Target, a protein tyrosine phosphatase from Bacillota: MIKVLFICHGNICRSPMSEFILRDMVAKRGIADQFEIASAATSREEIGNPVYPPAVRKLREHGIDPSGKRARQMTKQDYEYYDYLLAAEQYNIQNMLRIVGGDPEHKIHRLLDYSKHPRDIDDPWYSGDFETAYRDIVEGCEAFLESFK

Starting design, a 68-residue minibinder with two helices: QSEDEDLLEWLEERLANARAQIAALRERLARAEDGEERAEIAAEILKLQRLGTEIKIEITRVRIRLQQ

Predicted starting complex, target first:
Amino acid sequence: MIKVLFICHGNICRSPMSEFILRDMVAKRGIADQFEIASAATSREEIGNPVYPPAVRKLREHGIDPSGKRARQMTKQDYEYYDYLLAAEQYNIQNMLRIVGGDPEHKIHRLLDYSKHPRDIDDPWYSGDFETAYRDIVEGCEAFLESFK
Amino acid sequence: QSEDEDLLEWLEERLANARAQIAALRERLARAEDGEERAEIAAEILKLQRLGTEIKIEITRVRIRLQQ
Repeated sequence: MIKVLFICHGNICRSPMSEFILRDMVAKRGIADQFEIASAATSREEIGNPVYPPAVRKLREHGIDPSGKRARQMTKQDYEYYDYLLAAEQYNIQNMLRIVGGDPEHKIHRLLDYSKHPRDIDDPWYSGDFETAYRDIVEGCEAFLESFK
Repeated sequence: QSEDEDLLEWLEERLANARAQIAALRERLARAEDGEERAEIAAEILKLQRLGTEIKIEITRVRIRLQQ
């Protein structure tokens, strides 16, 4: 069982999109039972909130339903439980390290560090561009799964 | 159905959650004795109060759009 935690600032856009895109991807490949997938925030601002409606609409355009997801903040215990903690952007990693105290087991990466072009996932909360965020997340999740072959 | 109706519902829940967090932090502040802990709680309350104001403004903008 590979345990994956996606992280972004608020857990209402990029990290729940990543969670549900990867969950859909492993289900379609018939390997869902090999993965435990979740998402969390570095901040407390959105705790309890559902996924942001433009993100929900983007996911539903691709047949993915994030219903039931509520934002939560990551904890120090999450570092011990998950095998991979995958950030949306470099700034998330700074905040994750503040919460967990360090990364001695080398579990923390940006999702797109697995891609051919390592980079941040631009925050669609500010840009309004959920299509680019979706495509970036698909690229990162595909590359992440390829790393196990 | 409409994007603004979905957004309004989400924003109203977001405001309720921010208010619940402020209430919980006020109870913690009333019990806290350590000066550094008290300062940290007070700073978090201020951040959430500012967020609440921003959410109320956005709710108003969405309601105006829905009236058109």

The site centres on the target loop leading into Pro53, flanked by Ile12, Arg57, Arg70 and Trp125. The binder meets it with its first helix. Binder Trp10 sits among target Ile12, Pro50, Tyr52, Pro53 and Trp125 and hydrogen-bonds to the Pro50 backbone. Binder Asp6, Glu13 and Arg14 form salt bridges with target Arg57, Arg70 and Glu46, respectively. At either end, binder Glu3 rests against target Arg57, and binder Asn17 hydrogen-bonds to target Asn49.

All structures and binding effects here, however plausible, are computed and not measured. Each variant mutates the binder and is compared with the parent, the best design up to that point.

Leu7 to Phe decreases predicted affinity. Leu7, on the first helix, only grazes target Tyr52 and Pro53. The variant cannot be placed reliably on the target, so poor accommodation of the larger ring is only a guess.

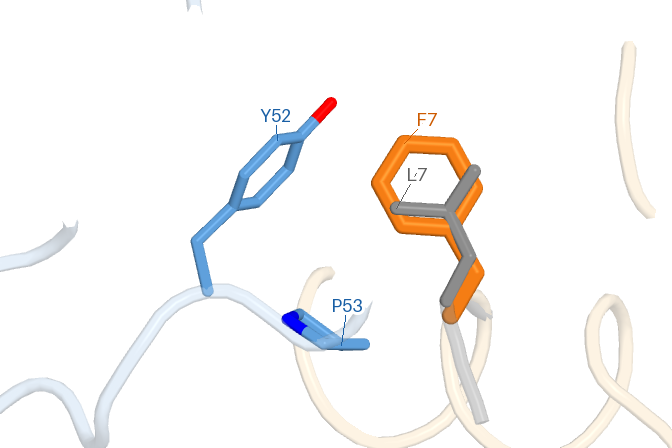
Leu7 to Phe, with the old side chain in gray, the new one in orange, and target Tyr52 and Pro53 in blue. Here and below, any dashes link polar atoms that lie close in one sampled model; some don't hold up in repeat predictions, and the text doesn't count them.

With Ile55 to Glu, the modelled interaction gets weaker. This second-helix residue has no stable contact with the target, and the variant has no dependable pose, so the contacts do not explain the loss.

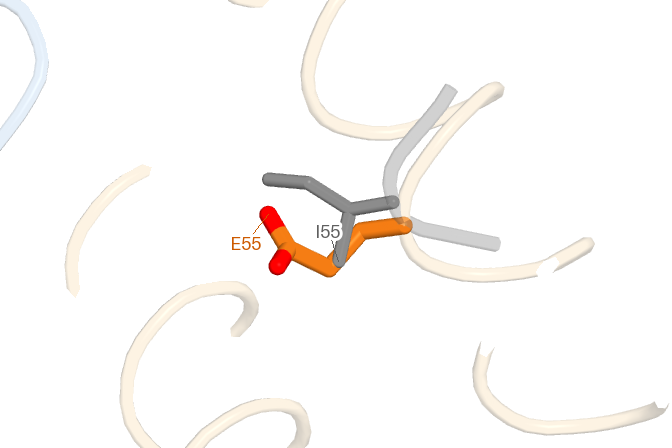
Ile55 to Glu, with no target residue close enough to draw.

Combining Gln1 to Tyr, Glu3 to Ser and Arg14 to Ser makes predicted binding far weaker. In the parent, Gln1 is free of the target, Glu3 leans on target Arg57, and Arg14 pairs with target Glu46 while lying against Asn49 and Trp125. Short, neutral serines would probably lose these contacts, but the new pose is uncertain and this variant alone cannot assign blame.

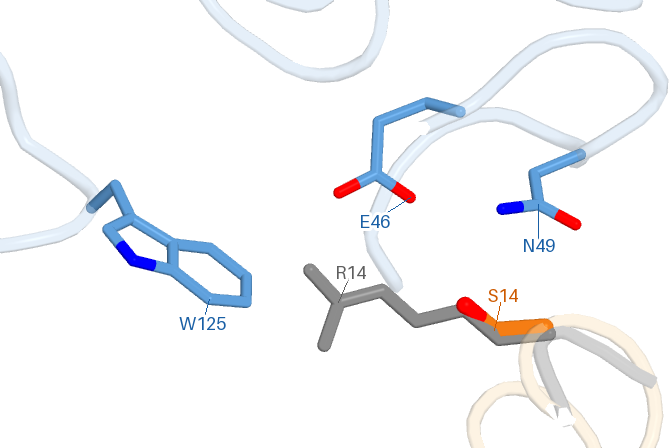
Arg14 to Ser near target Glu46, Asn49 and Trp125, with the variant laid onto the parent's pose.

Arg14 to Ser on its own is predicted to bind far more weakly, again without a reliable pose. This mutation is therefore enough for a large loss. Serine probably gives up both the charge that pairs with target Glu46 and the length needed to lie along Asn49.

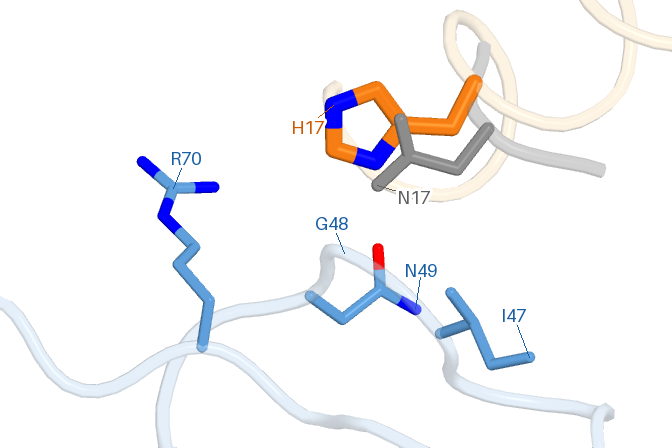
Asn17 to His, one of the mutations described next, near target Ile47, Gly48, Asn49 and Arg70.

Leu7 to Ile with Asn17 to His, tried just before that single mutation, is inferior by the score. It alters the light contact with target Tyr52 and Pro53 and replaces the amide that bonds to target Asn49. With no trustworthy pose, either change could be responsible.

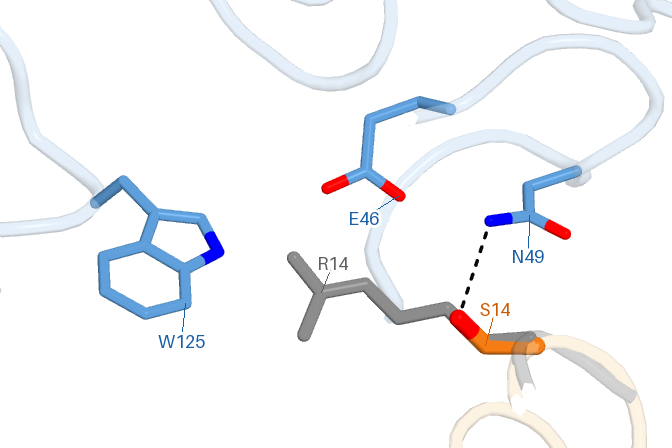
Arg14 to Ser as a single mutation, near target Glu46, Asn49 and Trp125.

Asn17 to Met, Glu44 to Gly and Leu51 to Asp together decrease predicted affinity sharply. Methionine cannot reproduce the hydrogen bond to target Asn49. On the second helix, binder Glu44 and Leu51 had skimmed target Arg44 and Glu45, respectively. Glycine may loosen that helix and aspartate may repel Glu45, but the variant's placement is too uncertain to tell.

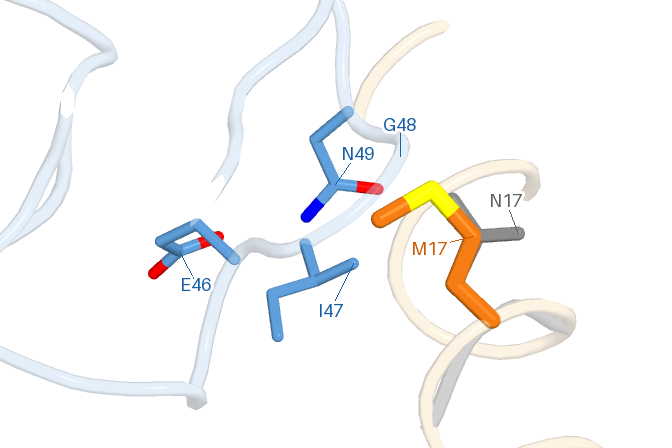
Asn17 to Met near target Glu46, Ile47, Gly48 and Asn49, with the variant laid onto the parent's pose.

Gln21 to Arg increases predicted affinity. The first-helix glutamine only brushes target Arg44, Glu45 and Ile47, whereas arginine hydrogen-bonds to the backbones of Arg44 and Glu45. Its long side chain, tipped with hydrogen-bond donors, seems well suited to the loop's carbonyls. Elsewhere, binder Trp10 gains a bond to the target Val51 backbone, and binder Arg14 leaves target Trp125. This variant becomes the parent.

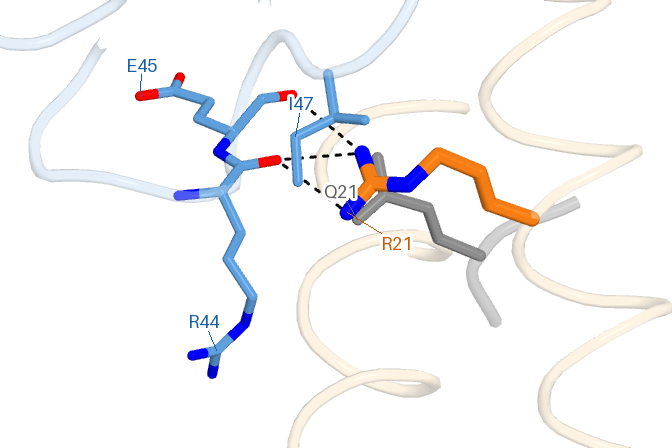
Gln21 to Arg beside target Arg44, Glu45 and Ile47.

With Leu7 to Asn, Arg14 to Lys and Glu44 to Leu, the modelled interaction gets much weaker. The binder adopts a different pose in which none of the new residues holds a target contact. Gone are the salt bridges from binder Arg14 to target Glu46 and from binder Glu44 to target Arg44. Keeping a positive charge at position 14 is not enough in this combination.

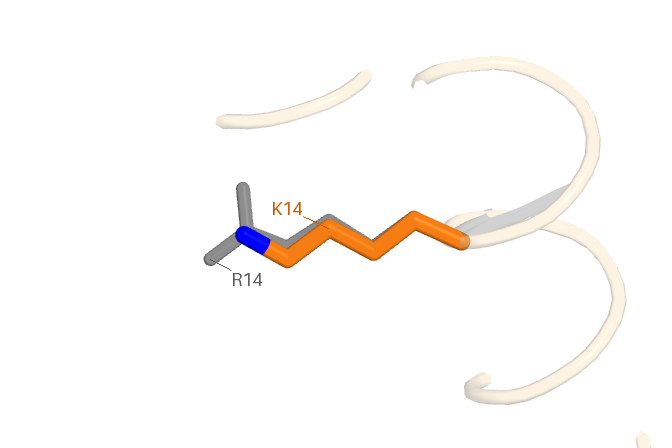
Arg14 to Lys, with the parent laid onto the new pose and no target residue close enough to draw.

Lys56 to Asp is superior by the score and is carried forward. Neither residue at this second-helix position engages the target steadily, so the contacts offer no reason for the gain.

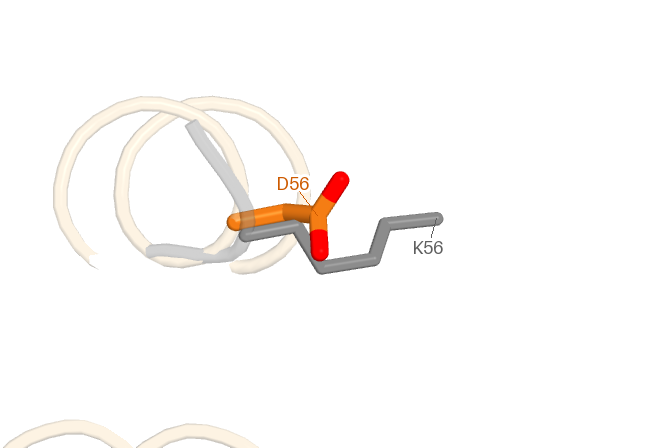
Lys56 to Asp, with no target residue within drawing range.

Ala16 to Glu with Ile55 to Gly makes predicted binding stronger, and both mutations join the parent. The positions, one on each helix, lack stable target contacts before and after. Binder Arg21 stops resting on target Ile47, which hardly explains an improvement, and neither mutation can be credited alone.

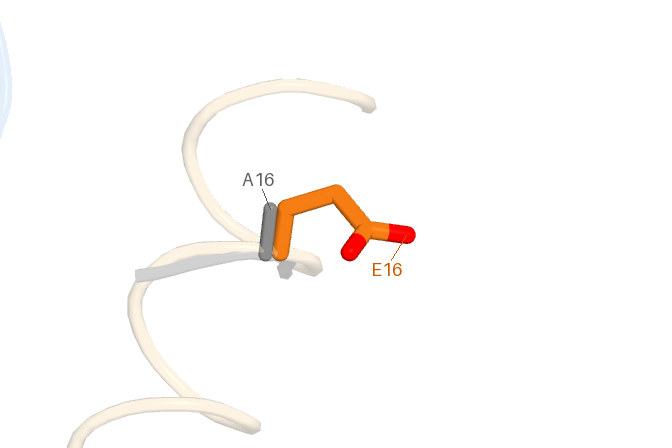
Ala16 to Glu, with no target residue near enough to show.

The variant with Asp6 to Ile, Leu7 to Ile and Arg21 to Met is predicted to bind far more weakly. Both isoleucines lie against target Pro53, but position 6 loses its salt bridge to target Arg57. Met21 merely grazes the loop that arginine had hydrogen-bonded, and binder Asn17 loses a bond to the target Ile47 backbone. New packing by binder Arg14 and Leu48 apparently cannot make up for the lost polar contacts.

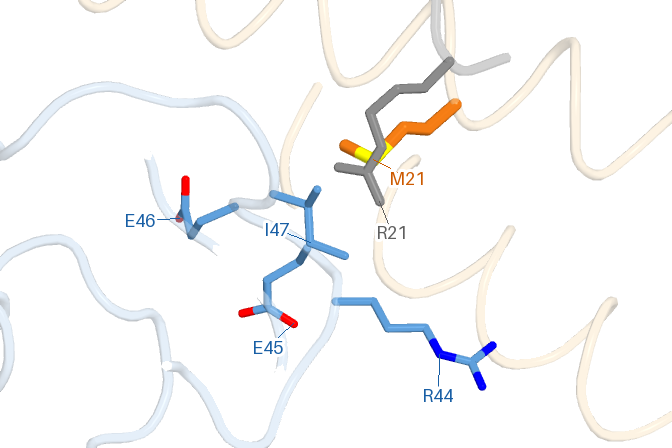
Arg21 to Met beside target Arg44, Glu45, Glu46 and Ile47.

Trp10 to Leu with Glu13 to Trp greatly decreases predicted affinity and leaves no reliable pose. Leucine lacks the broad ring that fits among the target's prolines and aromatics, and its side chain cannot hydrogen-bond. Tryptophan at 13 removes the charge that pairs with target Arg70. Either loss could matter.

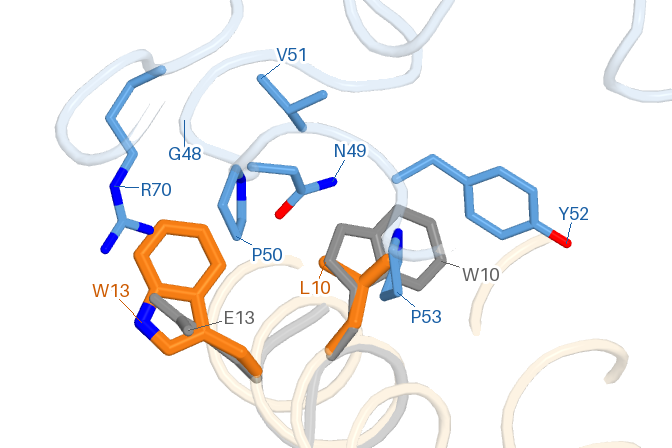
Trp10 to Leu and Glu13 to Trp near target Gly48 through Pro53 and Arg70, with the variant laid onto the parent's pose.

Asp6 to Phe, Asn17 to Tyr and Glu44 to Trp give a variant that is far inferior by the score. The pose changes: Tyr17 lies against target Tyr52, Pro53 and Trp125, the patch the parent covers with Trp10. Phe6 skims target Gly128, and Trp44 rests on target Arg44 and Glu45. The aromatics find surface, but apparently not enough to replace the bonds to target Arg57, Ile47 and Asn49.

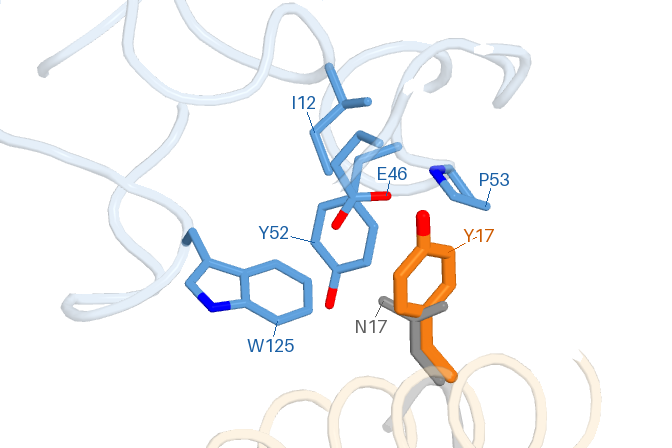
Asn17 to Tyr among target Ile12, Glu46, Tyr52, Pro53 and Trp125, with the parent laid onto the new pose.

With Arg14 to Val and Leu51 to Phe, predicted binding is weaker. Valine still touches target Asn49 but cannot pair with Glu46. Phe51 trades leucine's packing against target Glu45 for glancing contacts with Glu45, Glu46 and Asn49. The missing salt bridge is a likely contributor, though it is not isolated here.

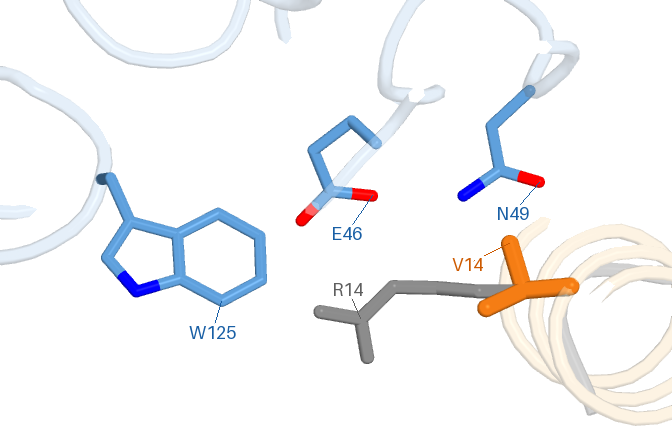
Arg14 to Val near target Glu46, Asn49 and Trp125.

Arg31 to Glu leaves predicted affinity about unchanged and is not kept. This first-helix position makes no lasting target contact with either charge, consistent with its small effect.

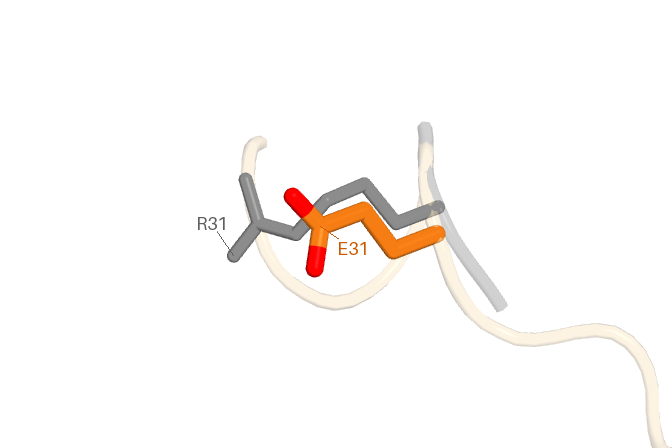
Arg31 to Glu, with no target residue close enough to appear.

With Ala18 to Gln, Thr60 to Val and Leu66 to Ala, the binder is predicted to bind more tightly, and all three are kept. Position 18 on the first helix and the other two on the second have no steady target contact in either design. Binder Leu7 now settles against target Pro53, so the benefit may be indirect, but it cannot be traced to one mutation.

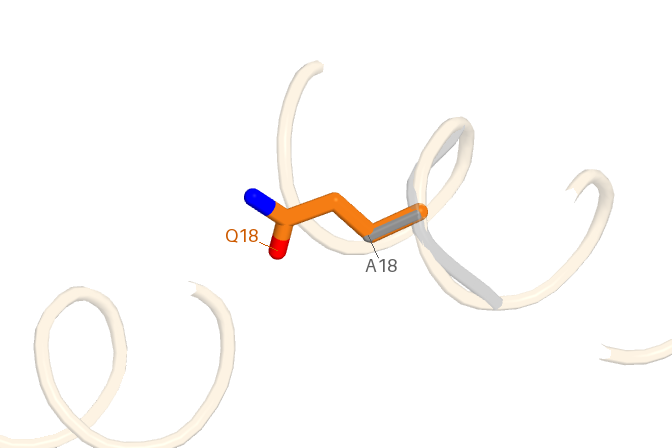
Ala18 to Gln, with no target residue near enough to draw.

Leu7 to Arg makes the modelled interaction much weaker. Arginine hydrogen-bonds to target Tyr52 but gives up leucine's packing against Tyr52 and Pro53. Although the binder's Ser2 backbone gains a bond to target Arg57, binder Glu3 loses its salt bridge there, and Trp10 loses its bond to target Val51. These target rings seem to suit leucine better than a long, charged side chain.

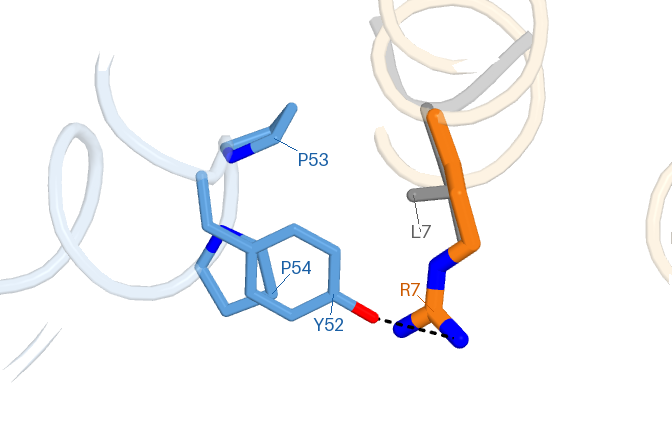
Leu7 to Arg beside target Tyr52, Pro53 and Pro54.

Glu13 to Asp, Arg14 to Ile and Asn17 to His together decrease predicted affinity steeply. Asp13 keeps the salt bridge to target Arg70 but leaves Pro50. Ile14 stays against target Asn49 without pairing with Glu46, and His17 rests on target Gly48 instead of bonding to Ile47 and Asn49. Binder Trp10 also loses target Trp125, while binder Arg21 and Glu44 lose contacts with target Arg44, suggesting a general loosening.

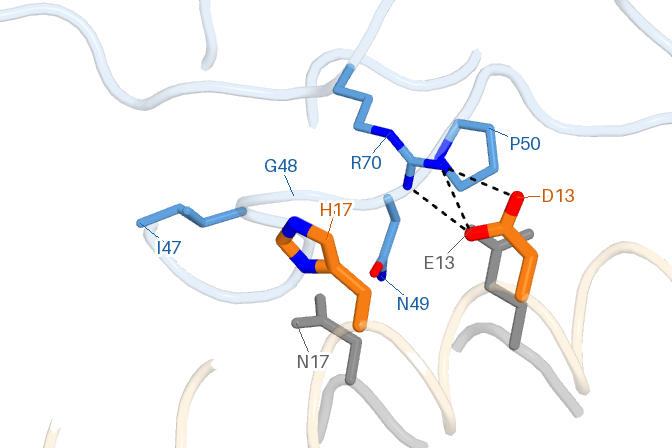
Asn17 to His and Glu13 to Asp near target Ile47, Gly48, Asn49, Pro50 and Arg70.

The best design carries Ala16 to Glu, Ala18 to Gln, Gln21 to Arg, Ile55 to Gly, Lys56 to Asp, Thr60 to Val and Leu66 to Ala. Its predicted binding is far stronger than that of the starting design, and its interface is modelled with confidence.

Final sequence: QSEDEDLLEWLEERLENQRARIAALRERLARAEDGEERAEIAAEILKLQRLGTEGDIEIVRVRIRAQQ

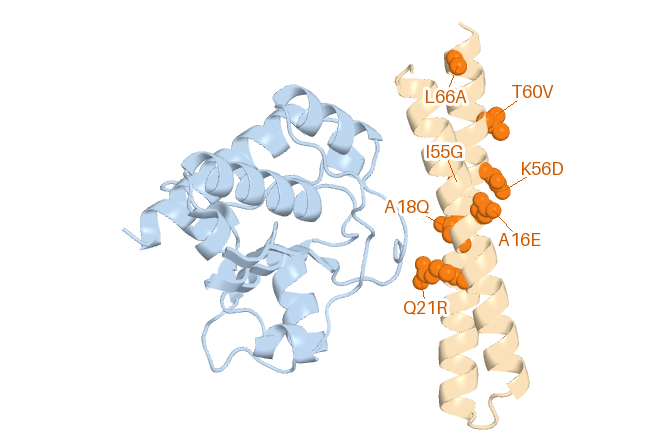
The final complex, with the target in pale blue, the binder in pale orange and side chains that differ from the start as orange spheres.

Against this target, the predictions favor a helix with a nonpolar centre and polar flanks. At the centre, binder Trp10 covers target Ile12, Pro50, Tyr52, Pro53 and Trp125, with Leu7 alongside. Acidic binder residues at 3 and 6 face target Arg57, Glu13 faces Arg70, and Arg14 faces Glu46. Along the target loop, binder Asn17 bonds to Ile47 and Asn49, and Arg21 reaches the backbones of Arg44 and Glu45, supported by binder Glu44 and Leu51 on the second helix.

Single mutations give the clearest support for leucine at 7 and arginine at 14 and 21; the other preferences rest on contacts and combined mutations. The predictions disfavor phenylalanine or arginine at 7, serine at 14, and combinations that trade salt bridges and hydrogen bonds for hydrophobic bulk. Positions outside the interface can also shift predicted affinity in either direction, for reasons the contacts do not reveal.